# Designing a helical minibinder against ActI

The target was ActI, a putative transcriptional activator from Gammaproteobacteria, possibly just one domain of it. The site was a largely helical surface mixing hydrophobic and polar side chains.

Target sequence: MKRLPPLPALHTFLITAQCCNFTRAGEQLHITQGAVSRQIAGLEEHLGYALFHRQARGLSLTEQGQALYPRIEQVFDLIGEGSSTPASAARRCKSKPRPACCAGCCPN

Starting binder, 68 residues: MGLFEKVKEVLEELLKDIVEKTDNPDIIKEAKDVLEQLEEYASQDLSDEDKISIAVTEFVEIAVKASS

Folding the sequences together gives this model.
């Protein structure tokens, strides 16, 4: 089976999709932008699909990335279930999933 | 119940939902294969985090295919 544990890469994907920026995601994850990029690339290679379009103008989700995002959010919400925080209300409290790329489509 | 067992139950429910909603027999077969693999992951000598990571990745592949 695959050698890389994809769970950290999936978390990195979630944060990166929210930021639409490798540098900002790295700041949140306390790792370098290069490490974020490598984790995303490894995840994409593992899956066999691209999750982001890497364009000169910015970062945006592919169709596969957009389909993946809400599923990964659900998984990480479950993993944090041991905390009795109202995180579920904060993380999915709206039915407006951005296209998960904020670089010009939905900056807020 | 352990963390992986909780995640496994959620993933099983999601996979069954996909099976019910999709008409593609290839996706249905893949979803059932992953359901069987989830049982095998429970017996593997891996951390719960690693088991969850593998299982979520397999689920994601199916979910992406089903949404296209």
């Amino acid at each position: 089976m695959k050698r890389l544990p994809p769970l950290p890469a999936l978390h990195t994907f979630l944060i990166t999709a929210q930021c639409c920026n490798f540098t900002r995601a790295g700041e949140q994850l306390h790792i370098t932008q290069g490490a974020v990029s490598r984790q995303i690339a490894g995840l994409e290679e593992h899956l066999g699909y691209a999750l982001f379009h890497r364009q000169a103008r910015g970062l945006s989700l592919t169709e596969q990335g957009q389909a993946l995002y809400p599923r990964i959010e659900q998984v990480f919400d479950l993993i944090g279930e041991g905390s009795s925080t109202p995180a579920s209300a904060a993380r999915r409290c709206k039915s407006k999933p951005r296209p998960a790329c904020c670089a010009g489509c939905c900056p807020n | 119940m352990g963390l992986f067992e909780k995640v496994k139950e959620v993933l099983e429910e999601l996979l069954k939902d996909i099976v019910e909603k999709t008409d593609n027999p290839d996706i249905i077969k893949e979803a059932k294969d992953v359901l069987e693999q989830l049982e095998e992951y429970a017996s593997q000598d891996l951390s719960d985090e690693d088991k969850i990571s593998i299982a979520v990745t397999e689920f994601v592949e199916i979910a992406v295919k089903a949404s296209s």

All structures and binding outcomes here were computed, not measured. Each trial mutated the binder and was compared with the best design so far.

## The binder's first and third helices

Trial 1 changed Lys65 to Leu in helix 3. The starting design had no reliable docked position, so the lysine had no assignable contacts. The mutation was predicted to make no difference to binding. Placement stayed uncertain, and Lys65 remained.

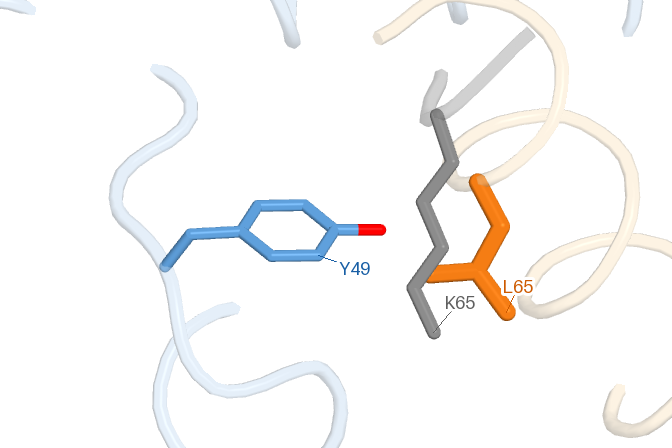
Lys65 to Leu near target Tyr49, with the old side chain gray, the new one orange and target residues blue. Throughout, dashed lines are the polar contacts of just the one model drawn; the text counts only contacts that most of the models share.

Trial 2 changed Leu11 to Trp in helix 1, again with no known contacts. In this model, the binder appeared worse at binding. It still did not dock convincingly, leaving no structural explanation, and Leu11 stayed.

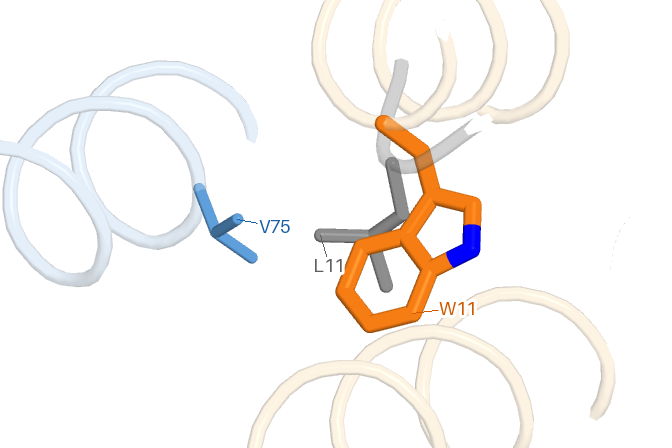
Leu11 to Trp, with target Val75.

Trial 3 changed Leu14 to Met in the same helix of the still unplaced binder. Calculations indicated that this strongly favored complex formation. A credible complex emerged, with Met14 against target Arg71. Methionine's flexible, polarizable side chain may suit arginine better than leucine does. This became the best design so far.

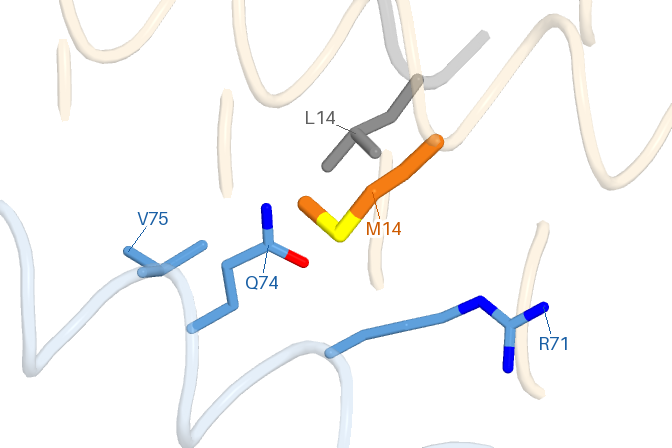
Leu14 to Met, with target Arg71, Gln74 and Val75.

Trial 4 combined Leu3 to Arg and Met14 to Leu in helix 1, where the old residues lay against target Ile79 and Arg71, respectively. The result was predicted to bind far more loosely. The defined docking vanished, and both mutations were dropped. Undoing Met14 could explain this alone, so it says little about Arg3.

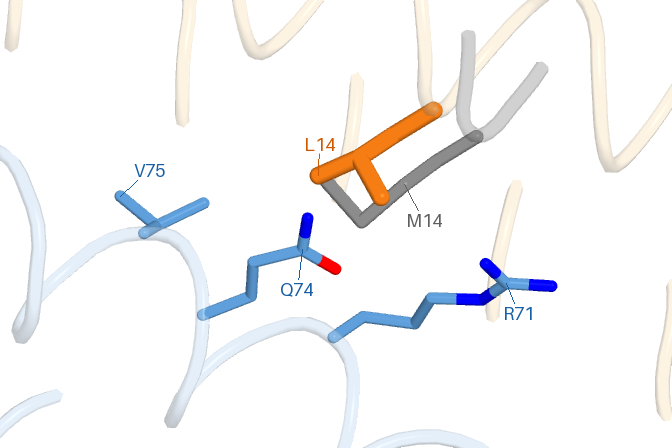
Met14 to Leu, with target Arg71, Gln74 and Val75.

## The ends of helix 3 and a nearby loop

Trial 5 paired Ser53 to Asn with Ser67 to Ala in helix 3. Ser53 rested on target Leu7, while Ser67 grazed target Glu63, Gln64 and Ala67. The pair was predicted to improve binding, and both were kept. Asn53 only brushed target Pro5, Pro6 and Leu7, while the binder's Ala67 settled against target Gln64. Alanine's preference for helices may have helped, but neither mutation was tested alone.

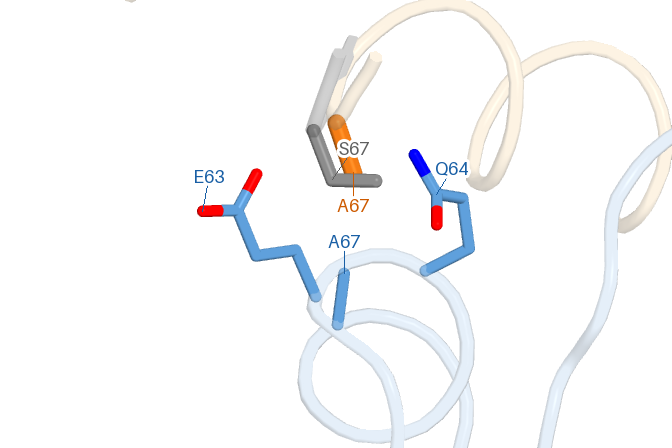
Ser67 to Ala, with target Glu63, Gln64 and Ala67.

Trial 6 changed Asn24 to Ser, at a loop position without lasting target contact. The modelled binder appeared no better or worse at binding. Serine made no steady contact either, which likely explains the indifference. Asn24 stayed.

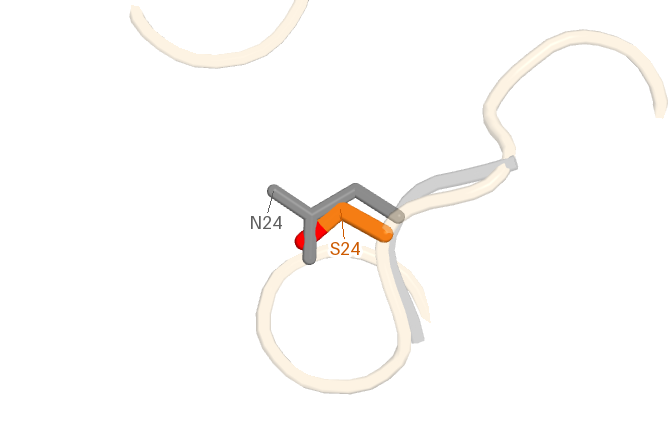
Asn24 to Ser, with no target residue close enough to draw.

## Polar edges and hydrophobic center

Trial 7 combined Lys6 to Arg in helix 1 with Glu61 to Lys in helix 3. Lys6 skimmed target Leu78 and Glu81, and Glu61 hydrogen-bonded to target His46. Calculations indicated a neutral effect on complex formation. Arg6 leaned on Leu78 and formed a salt bridge with Glu81, while Lys61 touched His46 without the hydrogen bond. Such edge interactions may be worth little in competition with water. Neither mutation was kept.

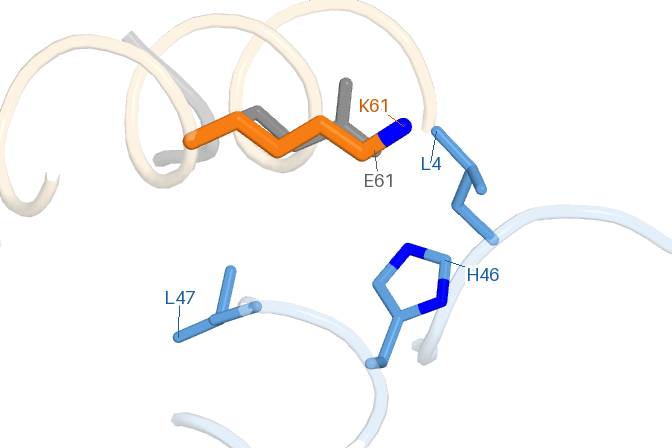
Glu61 to Lys, with target Leu4, His46 and Leu47.

Trial 8 made Ile52 to Val and Phe59 to Pro in helix 3. Ile52 lightly touched target Leu7 and Ile79, and Phe59 lay against target Arg71. Predicted binding was about as tight as before, so neither was adopted. Val52 packed against Leu7, while Pro59 had no steady contact. Binder Leu3 and Asn53 gained packing on target Ile79 and Leu7, respectively, while binder Thr57 left target Leu4. These shifts may have offset the lost ring, though proline usually strains a helix.

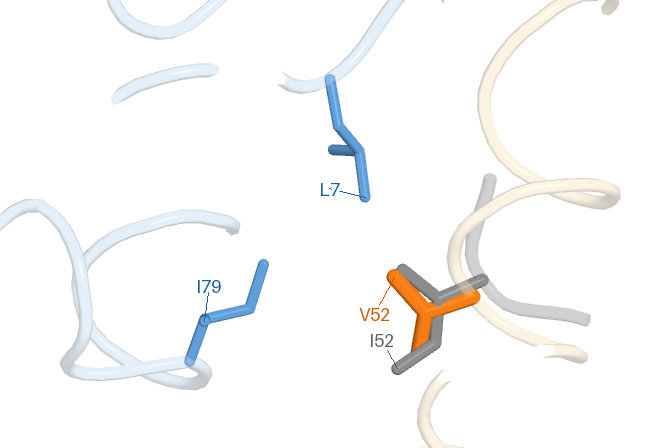
Ile52 to Val, with target Leu7 and Ile79.

Trial 9 changed Met14 to Asp and Phe59 to Tyr, both contacts of target Arg71. Together they left predicted binding about the same, and neither was kept. Both new residues packed against Arg71, and Asp14 formed a salt bridge with it, but binder Asp17 lost its own bridge and binder Ile18 its contact there. Binder Leu3 and Val7 picked up target Ile79 and Val75. The arginine seemingly just exchanged partners.

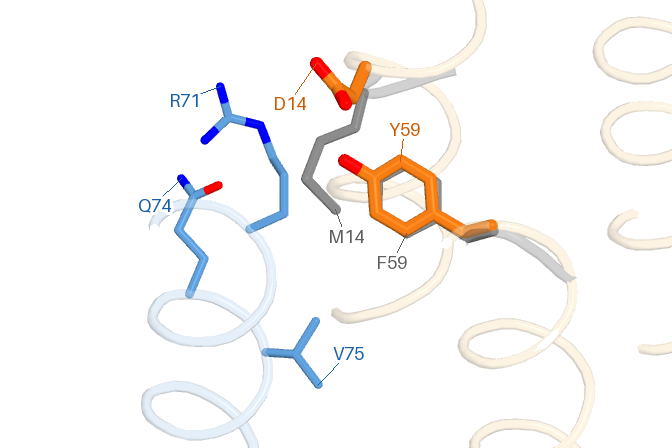
Met14 to Asp and Phe59 to Tyr, with target Arg71, Gln74 and Val75.

Trial 10 combined Val10 to Phe in helix 1 with Ala67 to His in helix 3. Val10 sat against target Gln74 and Leu78, and binder Ala67 against target Gln64. In this model, binding appeared far worse, and both were discarded. Phe10 additionally reached target Val75, and His67 reached target Ala67. Binder Ile18 lost target Arg71, Thr57 shifted from target Leu4 to Pro6, and Leu3 gained target Ile79. Either ring may have pushed the binder out of its fit.

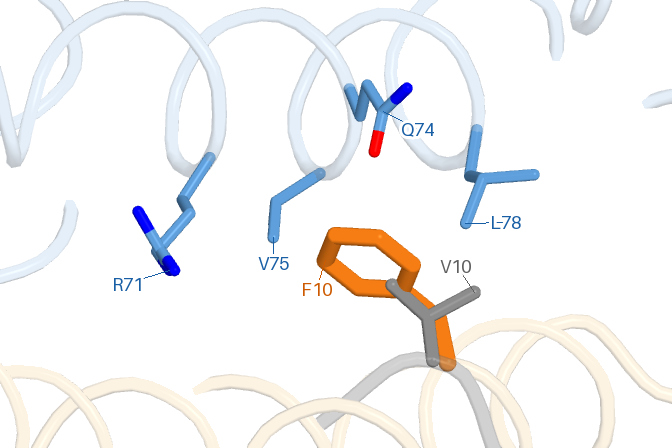
Val10 to Phe, with target Arg71, Gln74, Val75 and Leu78.

Trial 11 made Ile52 to Leu and Val56 to Phe in helix 3. Ile52 grazed target Leu7 and Ile79, while Val56 pressed against Leu7. Calculations indicated that the pair strongly disfavored complex formation. No dependable docking remained, and neither was retained. Crowding by phenylalanine is plausible, but Leu52 could also have contributed.

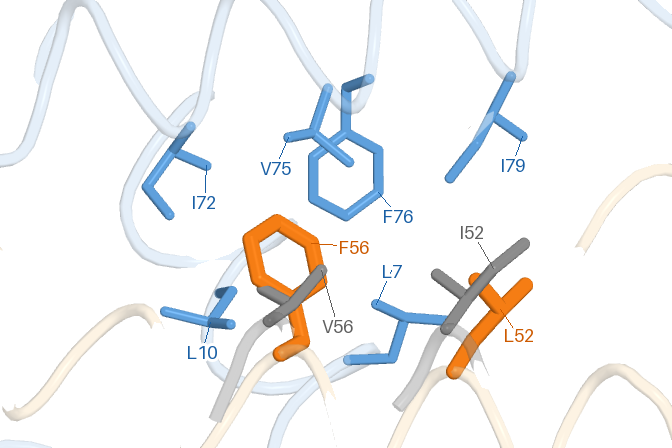
Ile52 to Leu and Val56 to Phe, with target Leu7, Leu10, Ile72, Val75, Phe76 and Ile79.

Trial 12 paired Val10 to Leu with Glu49 to Tyr in helix 3. Val10 contacted target Gln74 and Leu78, while Glu49 had no steady partner. The result was a tighter predicted binder and became the best design so far. Leu10 added target Val75, and the binder's Tyr49 covered target Leu7. Either could have helped by burying hydrophobic surface. Phe10 had reached the same residues as Leu10, so shape may matter more than reach, although both came with a second mutation.

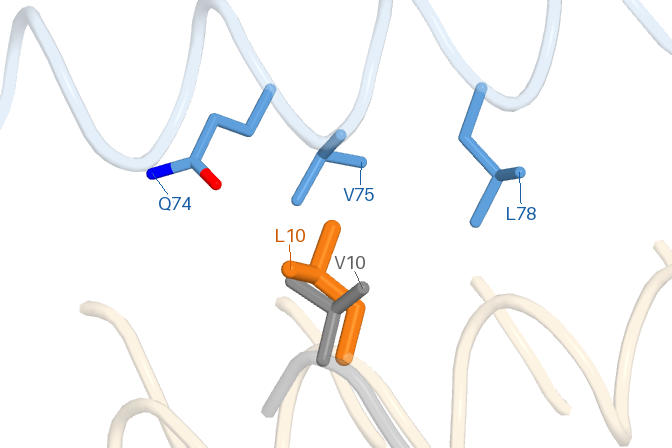
Val10 to Leu, with target Gln74, Val75 and Leu78.

Trial 13 combined Leu11 to Arg with Asn53 to Ser. Leu11 just brushed target Val75. Asn53 by now packed against target Pro6 and Leu7 and hydrogen-bonded to the Leu7 backbone. The pair was predicted to impair binding severely. The binder no longer docked reliably, and both were rejected. Serine may be too short for that hydrogen bond, but earlier designs docked with Ser53, so a charge disturbing the packing around position 11 is also a suspect.

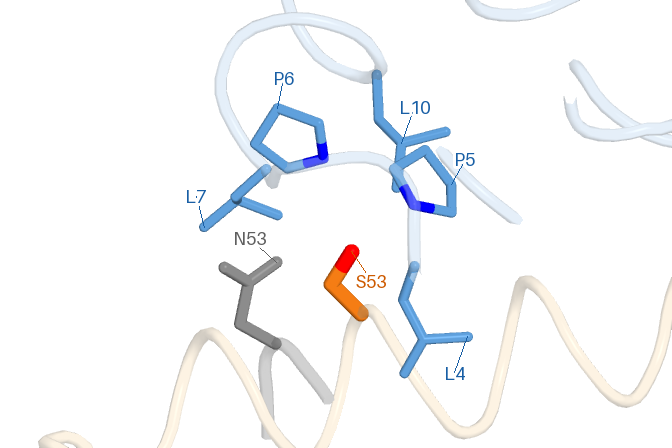
Asn53 to Ser, with target Leu4, Pro5, Pro6, Leu7 and Leu10.

## Helix 2 and the rim of the interface

Trial 14 combined Glu40 to Arg in helix 2 with Glu61 to Lys. Glu40 had no steady target contact, and Glu61 hydrogen-bonded to target His46. Modelled binding appeared no better or worse, so neither was kept. Arg40 found no partner, and Lys61 again traded the hydrogen bond for packing, suggesting that bond was dispensable. Binder Thr57 gained target Pro5, while Asn53 lost target Pro6.

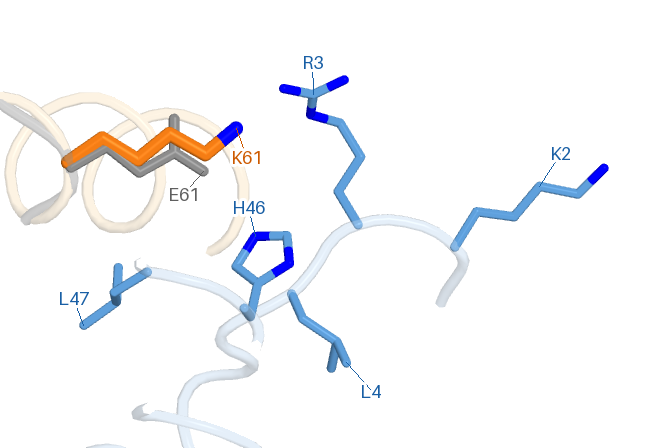
Glu61 to Lys, with target Lys2, Arg3, Leu4, His46 and Leu47.

Trial 15 changed Ala66 to Tyr, at a helix 3 position without persistent target contact. Calculations indicated that this was neutral toward complex formation. Tyr66 grazed target Arg71, which lost its salt bridge to binder Asp17 and its packing with Ile18. This looked like another exchange of partners, and Ala66 stayed.

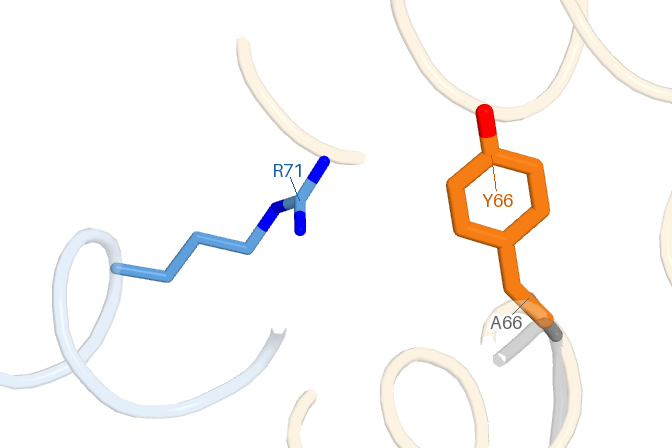
Ala66 to Tyr, with target Arg71.

Trial 16 tested Glu40 to Arg alone, replacing a residue that did not engage the target. Predicted binding was about as tight as before. Arginine made no lasting contact either, so its charge probably had little to act on. Glu40 stayed.

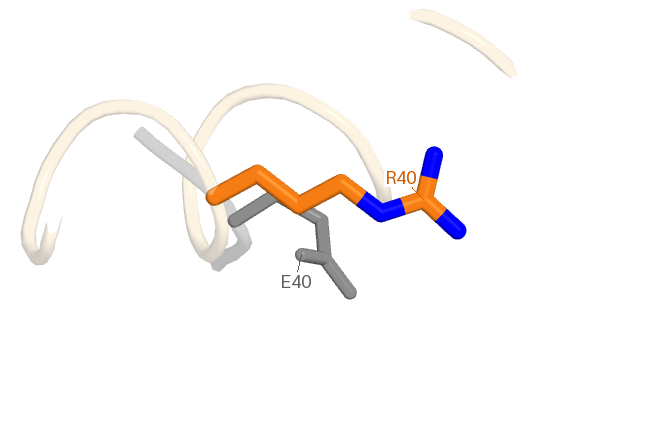
Glu40 to Arg, with no target residue close enough to draw.

## The interface as a whole

The overall best came from trial 12, carrying Val10 to Leu, Leu14 to Met, Glu49 to Tyr, Ser53 to Asn and Ser67 to Ala. It had a confidently modelled interface and was predicted to bind far better than the start.

Final binder: MGLFEKVKELLEEMLKDIVEKTDNPDIIKEAKDVLEQLEEYASQDLSDYDKINIAVTEFVEIAVKAAS

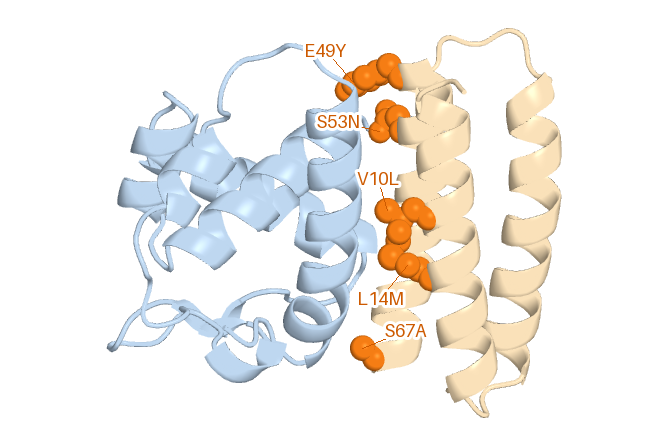
The final complex, with the target pale blue, the binder pale orange and side chains differing from the start as orange spheres.

The predictions favored a mostly hydrophobic face built from helices 1 and 3. Met14 against target Arg71 was the only gain traced to a single mutation. Binder Asp17, Ile18 and Phe59 also surrounded that arginine, and rearranging its partners brought no predicted benefit. Nearby, the favored design placed medium-sized aliphatic Leu10 against target Gln74, Val75 and Leu78.

Along helix 3, it covered target Leu7 with aromatic Tyr49 and aliphatic Ile52 and Val56, while the Asn53 amide bonded to that leucine's backbone. Binder Val60 and Val64 packed against target Leu47 and Leu68, and small Ala67 met target Gln64.

The predictions argued against leucine at binder position 14 and tryptophan at 11. They also disfavored the pairs Phe10 with His67, Leu52 with Phe56, and Arg11 with Ser53, without separating the blame. Polar swaps at 6, 24, 40 and 61 offered little, so the calculations favored well-fitted packing over added bulk or peripheral charge.